Student: The target is a DNA-binding transcriptional regulator from Bacillales, an XRE-family protein with a helix-turn-helix domain; the chain shown may be one domain of it. The binder is a nanobody. Here are both sequences.
Target: MKDNEKLTFGKLIGRLRRSKQLSQEELAYRSNIHTKTLSDIERDVYYPGVEIFVRIAKKLDISPIELFLLIKEKGILADMEKGTNDDHD
Starting binder: QVQLVESGGGLVQAGGSLRLSCAASGFAVSKHNMYWYRQAPGKEREWVAAIISRGNYTEYADSVKGRFTISRDNAKNTVYLQMNSLKPEDTAVYYCYVFLNTLYWGQGTQVTVSA
Where does the binder sit?

Tutor: Residues are counted straight along each chain, not by an antibody scheme. On the target, the site combines helix residues such as L12, R15, L16, E66, L69, L70, E73 and K74 with loop residues including L7, D61, I62 and S63. It is a greasy leucine surface edged with charge. On the binder, F99 in CDR3 lies among L7, L12, L16 and L70. In CDR1, N33 hydrogen-bonds around L69 and E73, and Y35 rests on L69 and L70. Y97 in CDR3 meets E66. Structures and binding verdicts alike are computed from predicted complexes, not measured. The starting binder is our first reference.

Student: How does the A50Y replacement alter the interaction between binder and target?

Tutor: The interaction is predicted to be diminished, so the reference stays. A50 is a CDR2 residue that only grazes the target's L69. The model finds no reliable placement for Y50. Tyrosine is far larger than alanine, so crowding is a plausible inference, though the contacts don't prove it.

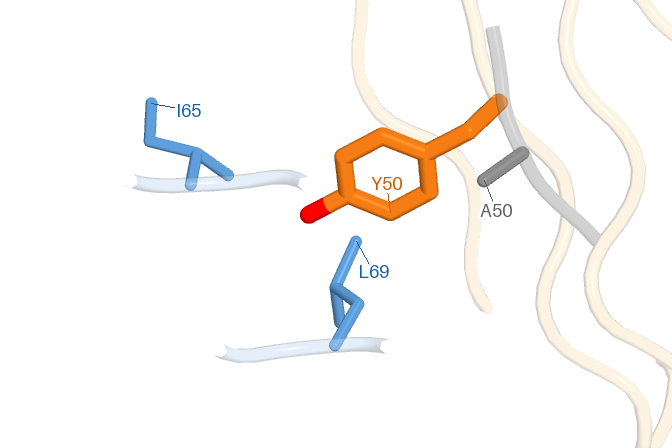
Close-up of A50Y, with the old side chain gray, the new one orange, and the target's I65 and L69 blue. Only one of the repeated predictions is pictured each time, with dashes for its possible hydrogen bonds; the text goes by what most predictions agree on, which may be fewer bonds.

Student: Should I prioritize the mutant pairing N33V with E59W when choosing binders to make?

Tutor: No, deprioritize it; predicted binding falls, and the reference is kept. N33 uses its side chain to hydrogen-bond to the backbone of the target's L69 and to E73, and its own backbone also bonds to E73. Valine's side chain cannot hydrogen-bond, which may hurt here. E59, in CDR2, packs against L69. Neither V33 nor W59 is placed with confidence, and the pair can't tell us which replacement does the damage.

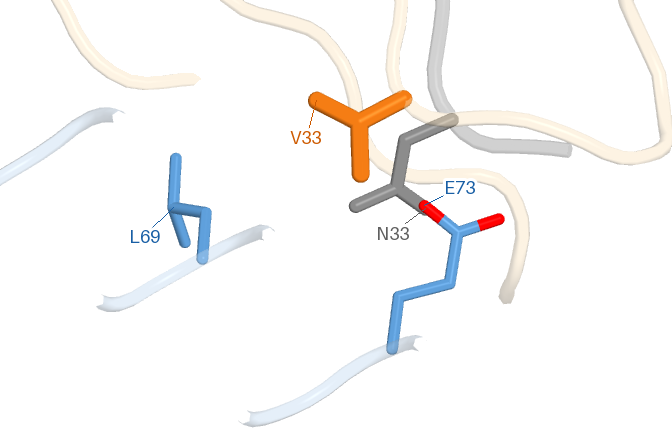
Close-up of N33V from the double mutant, with the target's L69 and E73.

Student: Does N33D together with F99Y compromise binding relative to the reference?

Tutor: Yes, the prediction is that it does, and neither replacement is carried forward. D33 would put a negative charge where N33 meets the target's negatively charged E73, so repulsion is a reasonable suspicion. F99 is the CDR3 residue buried among the target's leucines, and Y99 adds a polar hydroxyl there. Both new side chains are poorly resolved in the model, and the blame can't be divided between them.

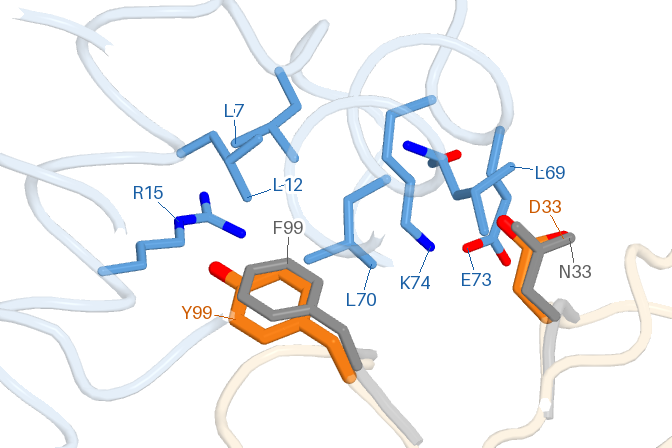
N33D and F99Y laid onto the earlier design's pose, with the target's L7, L12, R15, L69, L70, E73 and K74.

Student: Y97H: good idea or bad idea for binding?

Tutor: Good idea; predicted affinity rises by a large margin, and Y97H joins the reference. Oddly, position 97 itself looks unchanged: H97, like Y97, hydrogen-bonds to the target's E66 and packs against it. The differences are around it. The side chain of the binder's Y37, a framework residue, now hydrogen-bonds to E66 and to the backbone of S63, and W47 reaches S63. In exchange, Y35 leaves L69 and L70 for E66, and R45 loses D61. My inference is that the smaller histidine ring lets the neighbors settle closer to E66.

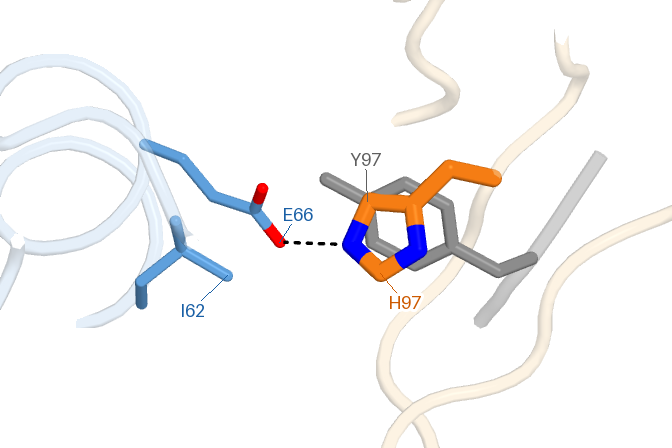
Close-up of Y97H, with the target's I62 and E66.

Student: How does Y35K change the interaction, now that H97 is in the reference?

Tutor: It is strongly diminished, according to the prediction, so Y35 stays. In the reference, this CDR1 tyrosine packs against the target's E66. A lysine there might be expected to pair with that negative charge, yet the model gives K35 no dependable position. The contacts don't explain the size of the drop; perhaps the spot rewards an uncharged side chain that can pack.

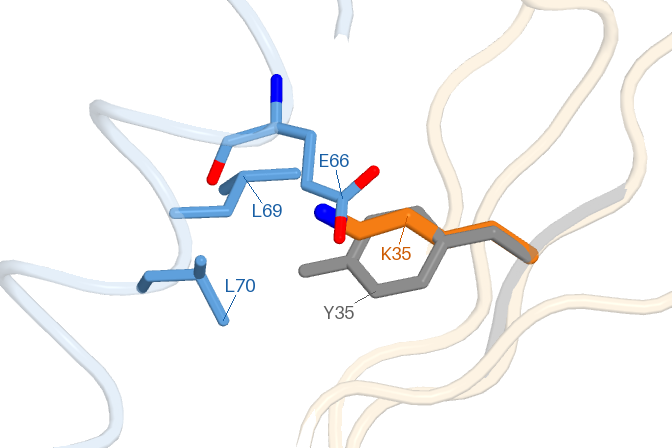
Y35K laid onto the earlier design's pose, with the target's E66, L69 and L70.

Student: Is A50S worth prioritizing among binders to make? It is a much smaller change than A50Y.

Tutor: No, deprioritize it; binding is again predicted to fall, and A50 remains. S50 brushes the target's L69 just as lightly as alanine does, so the contacts show no cause. Serine is barely bigger than alanine, which means size can't be the whole story at this position. Added polarity beside a leucine is one possibility, and it would apply to tyrosine's hydroxyl too.

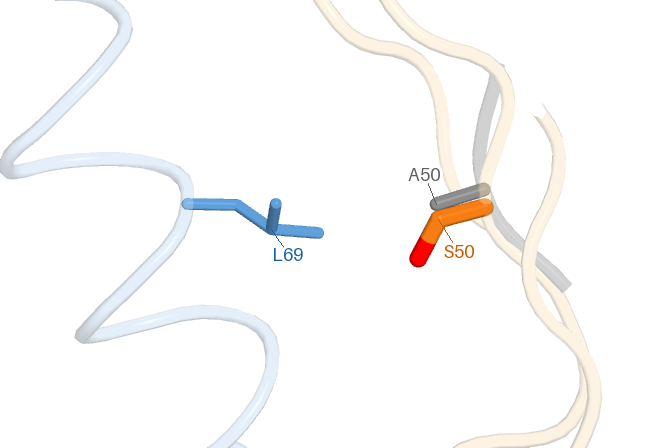
Close-up of A50S, with the target's L69.

Student: Does L103I compromise binding relative to the reference?

Tutor: No, it is predicted to match it, so there is no reason to adopt it and L103 stays. This CDR3 leucine packs against L16 and I62 on the target. I103 keeps L16 but lets go of I62, while the backbone of the binder's L100 gains a hydrogen bond to K74. Leucine and isoleucine are equally greasy and the same size, which probably explains the even result.

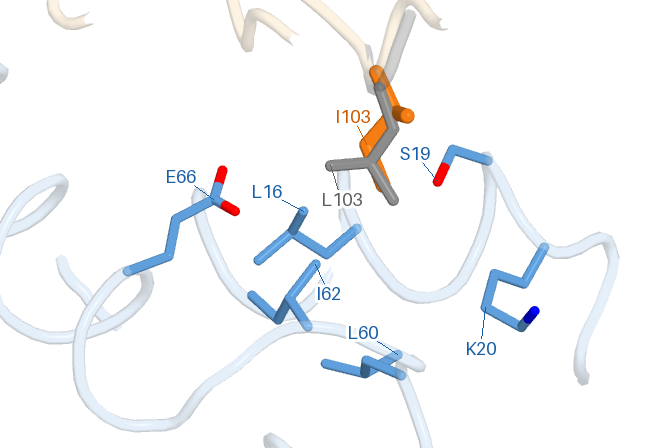
Close-up of L103I, with the target's L16, S19, K20, L60, I62 and E66.

Student: N33R with Y35K: good or bad for binding?

Tutor: Bad idea; binding is predicted to drop sharply, and the reference is unchanged. N33 is still bonding to L69's backbone and to E73 in the reference, and Y35 is still against E66. Neither R33 nor K35 finds a trustworthy pose. Y35K alone already brings a large loss, so this mutant says little about R33 by itself.

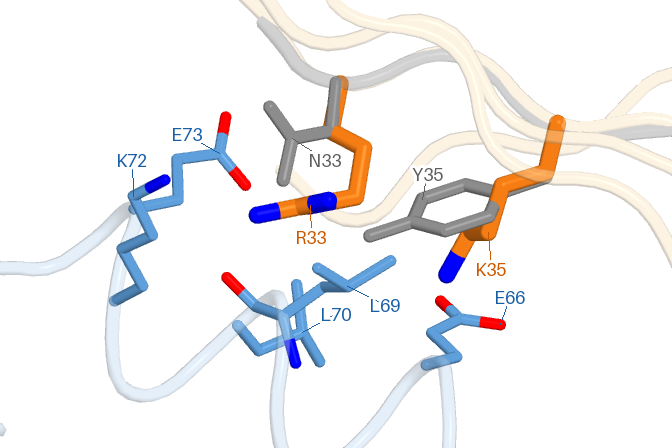
N33R and Y35K laid onto the earlier design's pose, with the target's E66, L69, L70, K72 and E73.

Student: What does Y35L do to the interaction? It removes the ring without adding charge.

Tutor: It leaves the interaction essentially unaltered in the prediction, and Y35 is retained. L35 packs against the target's E66, as the tyrosine does. Set beside Y35K, this suggests that position 35 needs an uncharged side chain with some bulk, not specifically an aromatic ring.

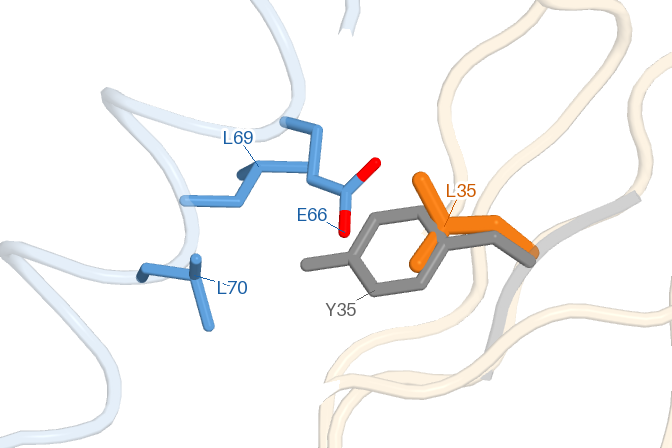
Close-up of Y35L, with the target's E66, L69 and L70.

Student: Should I prioritize the mutant carrying H32Y and L103P?

Tutor: Yes, prioritize it; predicted binding rises, and both replacements enter the reference. Residue 32, in CDR1, makes only light contact with the target's E73 and K74, whether histidine or tyrosine. P103 keeps L103's packing on L16 and trades I62 for S19. Nearby, the CDR3 backbone gains hydrogen bonds: F99 and L100 to K74, and N101 to R15. N33's side chain loses its bond to L69's backbone. Proline is rigid, so it may help hold the loop in a shape that allows those bonds, but the two replacements came together and the credit can't be assigned.

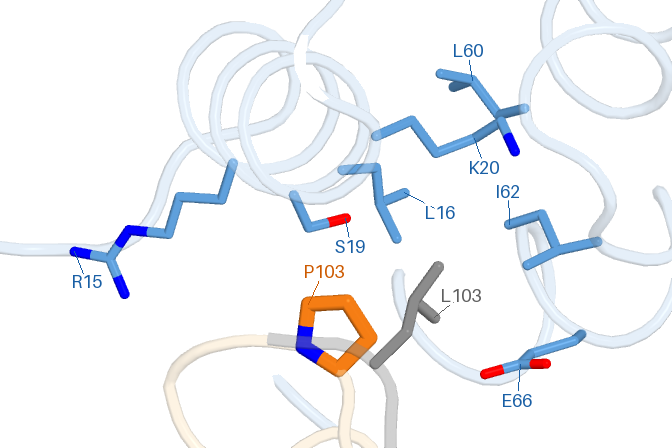
Close-up of L103P from the double mutant, with the target's R15, L16, S19, K20, L60, I62 and E66.

Student: Does R54W compromise binding relative to this new reference?

Tutor: Yes, and heavily, by the prediction; R54 stays. This CDR2 arginine has no steady contact with the target, and W54 has no settled position either. The contacts therefore offer no explanation. The replacement swaps a charged side chain for a large greasy one, but which of those differences matters is unknown.

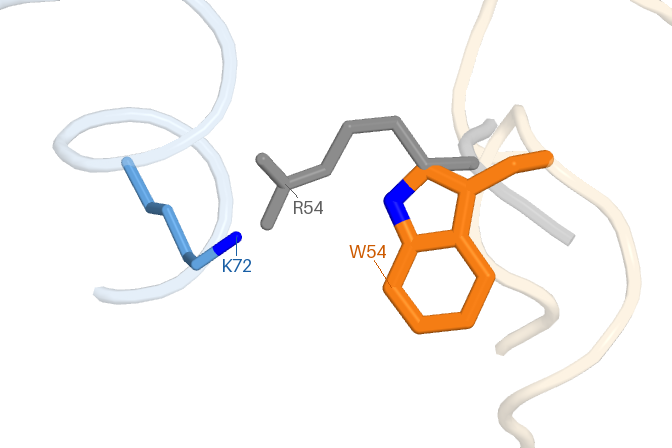
R54W laid onto the earlier design's pose, with the target's K72.

Student: Y32W: good idea or bad? It swaps one aromatic for a bigger one.

Tutor: Bad idea; predicted binding drops a long way, and Y32 is kept. The tyrosine lightly touches the target's E73 and K74, while W32 can't be placed with any certainty. Tryptophan's extra bulk may be too much for this spot, though that is only an inference.

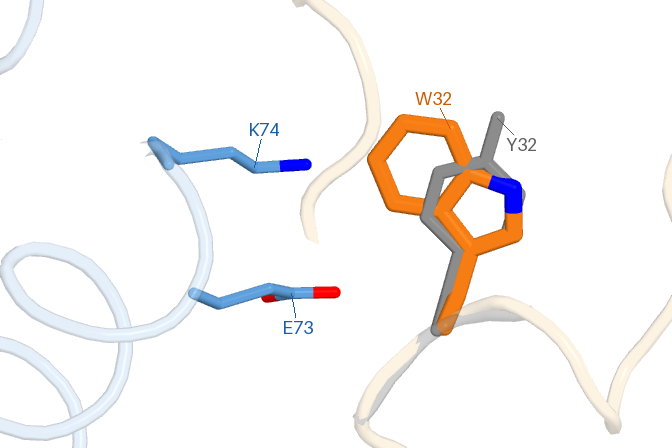
Y32W laid onto the earlier design's pose, with the target's E73 and K74.

Student: F99Y was paired with N33D before. How does it alter the interaction alone?

Tutor: The interaction is predicted to be greatly diminished, so F99 stays. This time Y99 is visible in the model: it still packs against the target's L12, L16, L70 and K74. It loses R15, along with the backbone hydrogen bond to K74, and N101's backbone bond to R15 goes as well. The likely reason is that tyrosine's polar hydroxyl suits this leucine-lined pocket poorly.

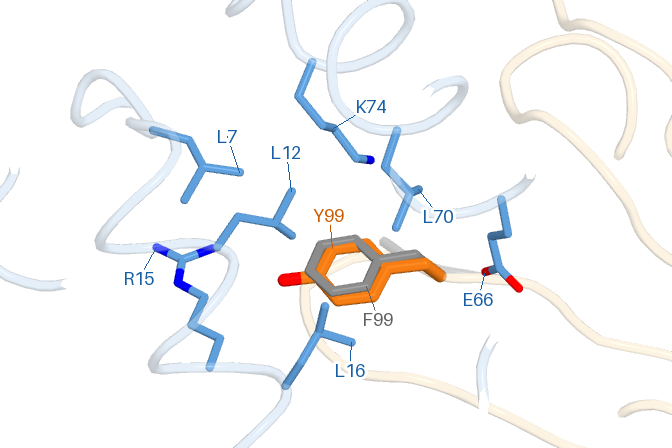
Close-up of F99Y, with the target's L7, L12, R15, L16, E66, L70 and K74.

Student: Should Y35R with P103Q be a priority?

Tutor: No, deprioritize it; the prediction is a large fall, and the reference holds. Y35 packs on the target's E66, and P103 on L16 and S19. Both R35 and Q103 are left without a clear pose. The positive charge at 35 recalls Y35K, and polar glutamine is a doubtful match for L16, but their shares can't be separated.

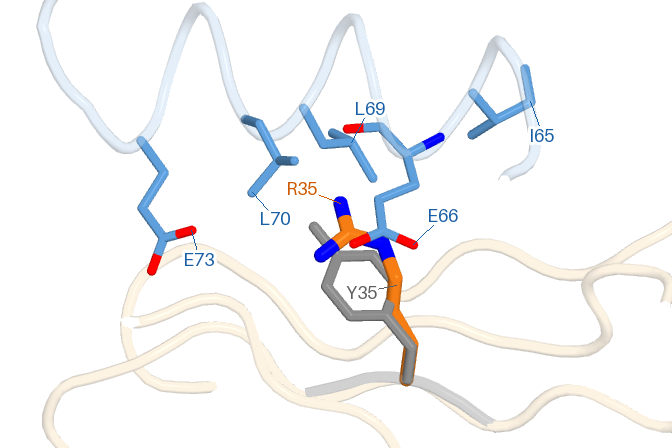
Y35R from the double mutant laid onto the earlier design's pose, with the target's I65, E66, L69, L70 and E73.

Student: Does Y35R with I52L compromise binding too?

Tutor: Yes, badly, as predicted, and neither is adopted. I52 is a CDR2 residue packed on the target's L69. Leucine is just as greasy, so I52L looks the milder change on paper, but L52 and R35 are both uncertain in the model. Y35R is again the natural suspect, without being isolated.

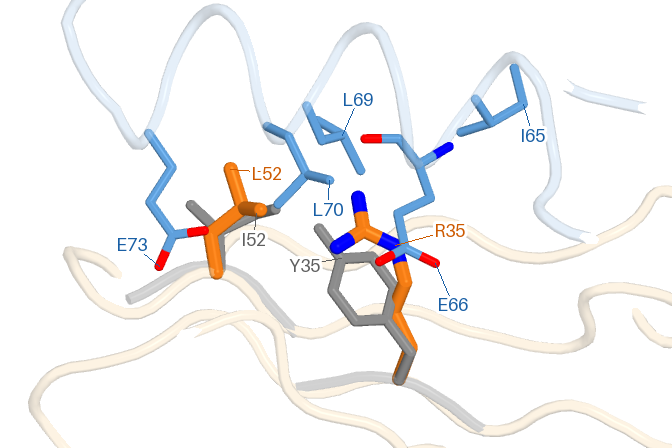
Y35R and I52L laid onto the earlier design's pose, with the target's I65, E66, L69, L70 and E73.

Student: Y32Q with H97Y, which puts the original tyrosine back at 97: good or bad for binding?

Tutor: Bad idea; predicted affinity falls steeply, and Y32 and H97 remain. H97 hydrogen-bonds to the target's E66 and packs on it, whereas neither Y97 nor Q32 is confidently positioned here. The result agrees with the earlier gain from Y97H, but Q32 also removes an aromatic ring near E73 and K74, so the cause stays open.

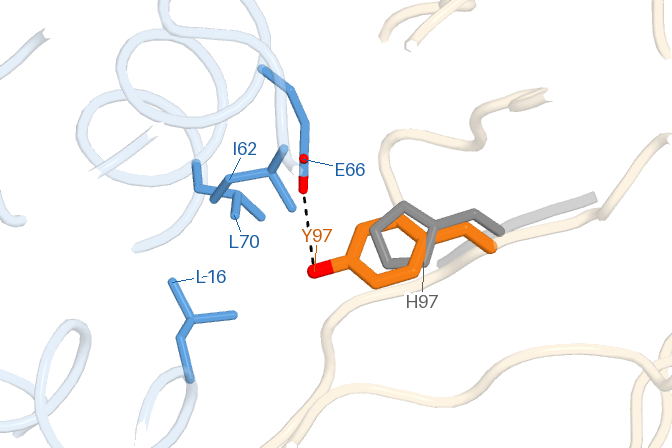
Close-up of H97Y from the double mutant, with the target's L16, I62, E66 and L70.

Student: How does T102W alter the interaction?

Tutor: It is enhanced, by prediction, and T102W joins the reference. T102, in CDR3, hardly meets the target's R15 and S19. W102 packs against both and adds R18. A broad aromatic ring can stack favorably with arginine side chains, which probably accounts for the gain.

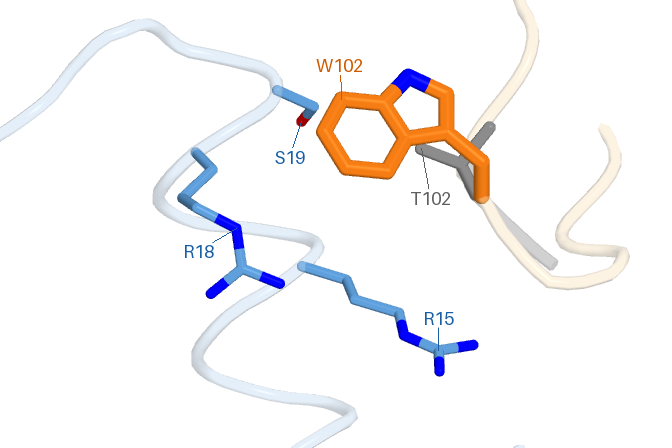
Close-up of T102W, with the target's R15, R18 and S19.

Student: Which design is best overall?

Tutor: That mutant, as it was the last one tried. It carries Y97H, H32Y, L103P and T102W, and is predicted to bind far better than the starting binder. Whether it really binds is unknown.
Final binder: QVQLVESGGGLVQAGGSLRLSCAASGFAVSKYNMYWYRQAPGKEREWVAAIISRGNYTEYADSVKGRFTISRDNAKNTVYLQMNSLKPEDTAVYYCHVFLNWPYWGQGTQVTVSA

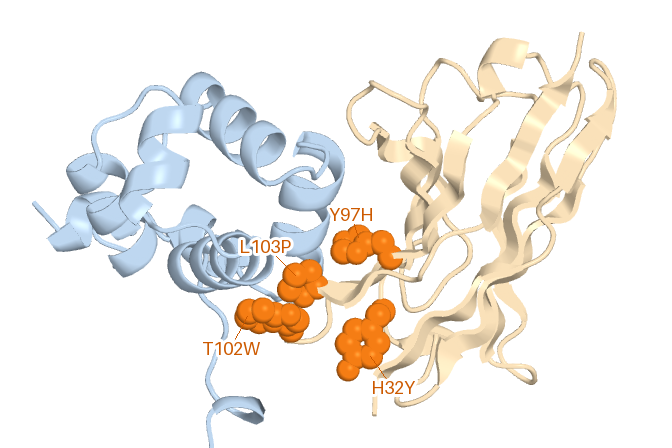
The whole final complex, target pale blue and binder pale orange, with the side chains that differ from the start as orange spheres.

Student: So what does this target want from a binder?

Tutor: The predictions favor a CDR3 that carries most of the interface. At 99, they favor phenylalanine, purely greasy, among L7, L12, L16 and L70; even an added hydroxyl is costly. At 97, histidine facing E66 is favored over tyrosine. At 102, a broad aromatic suits R15 and R18. At 103, leucine and isoleucine do equally well against L16, and proline appears in the better design, though it arrived with H32Y.

Around that core, position 35 favors an uncharged side chain with bulk, tyrosine or leucine, against E66; lysine fails alone, and arginine fails in both pairings. Keep alanine at 50, since both serine and tyrosine lose. Keep arginine at 54 rather than tryptophan, even without a contact to explain it. Tyrosine is preferred to tryptophan at 32. Asparagine at 33 is the cautious choice beside E73, because every mutant that changes it does worse, but always with a second replacement present. The broad warning is to avoid polar groups in the leucine pocket, and not to assume that a positive charge near E66 will help.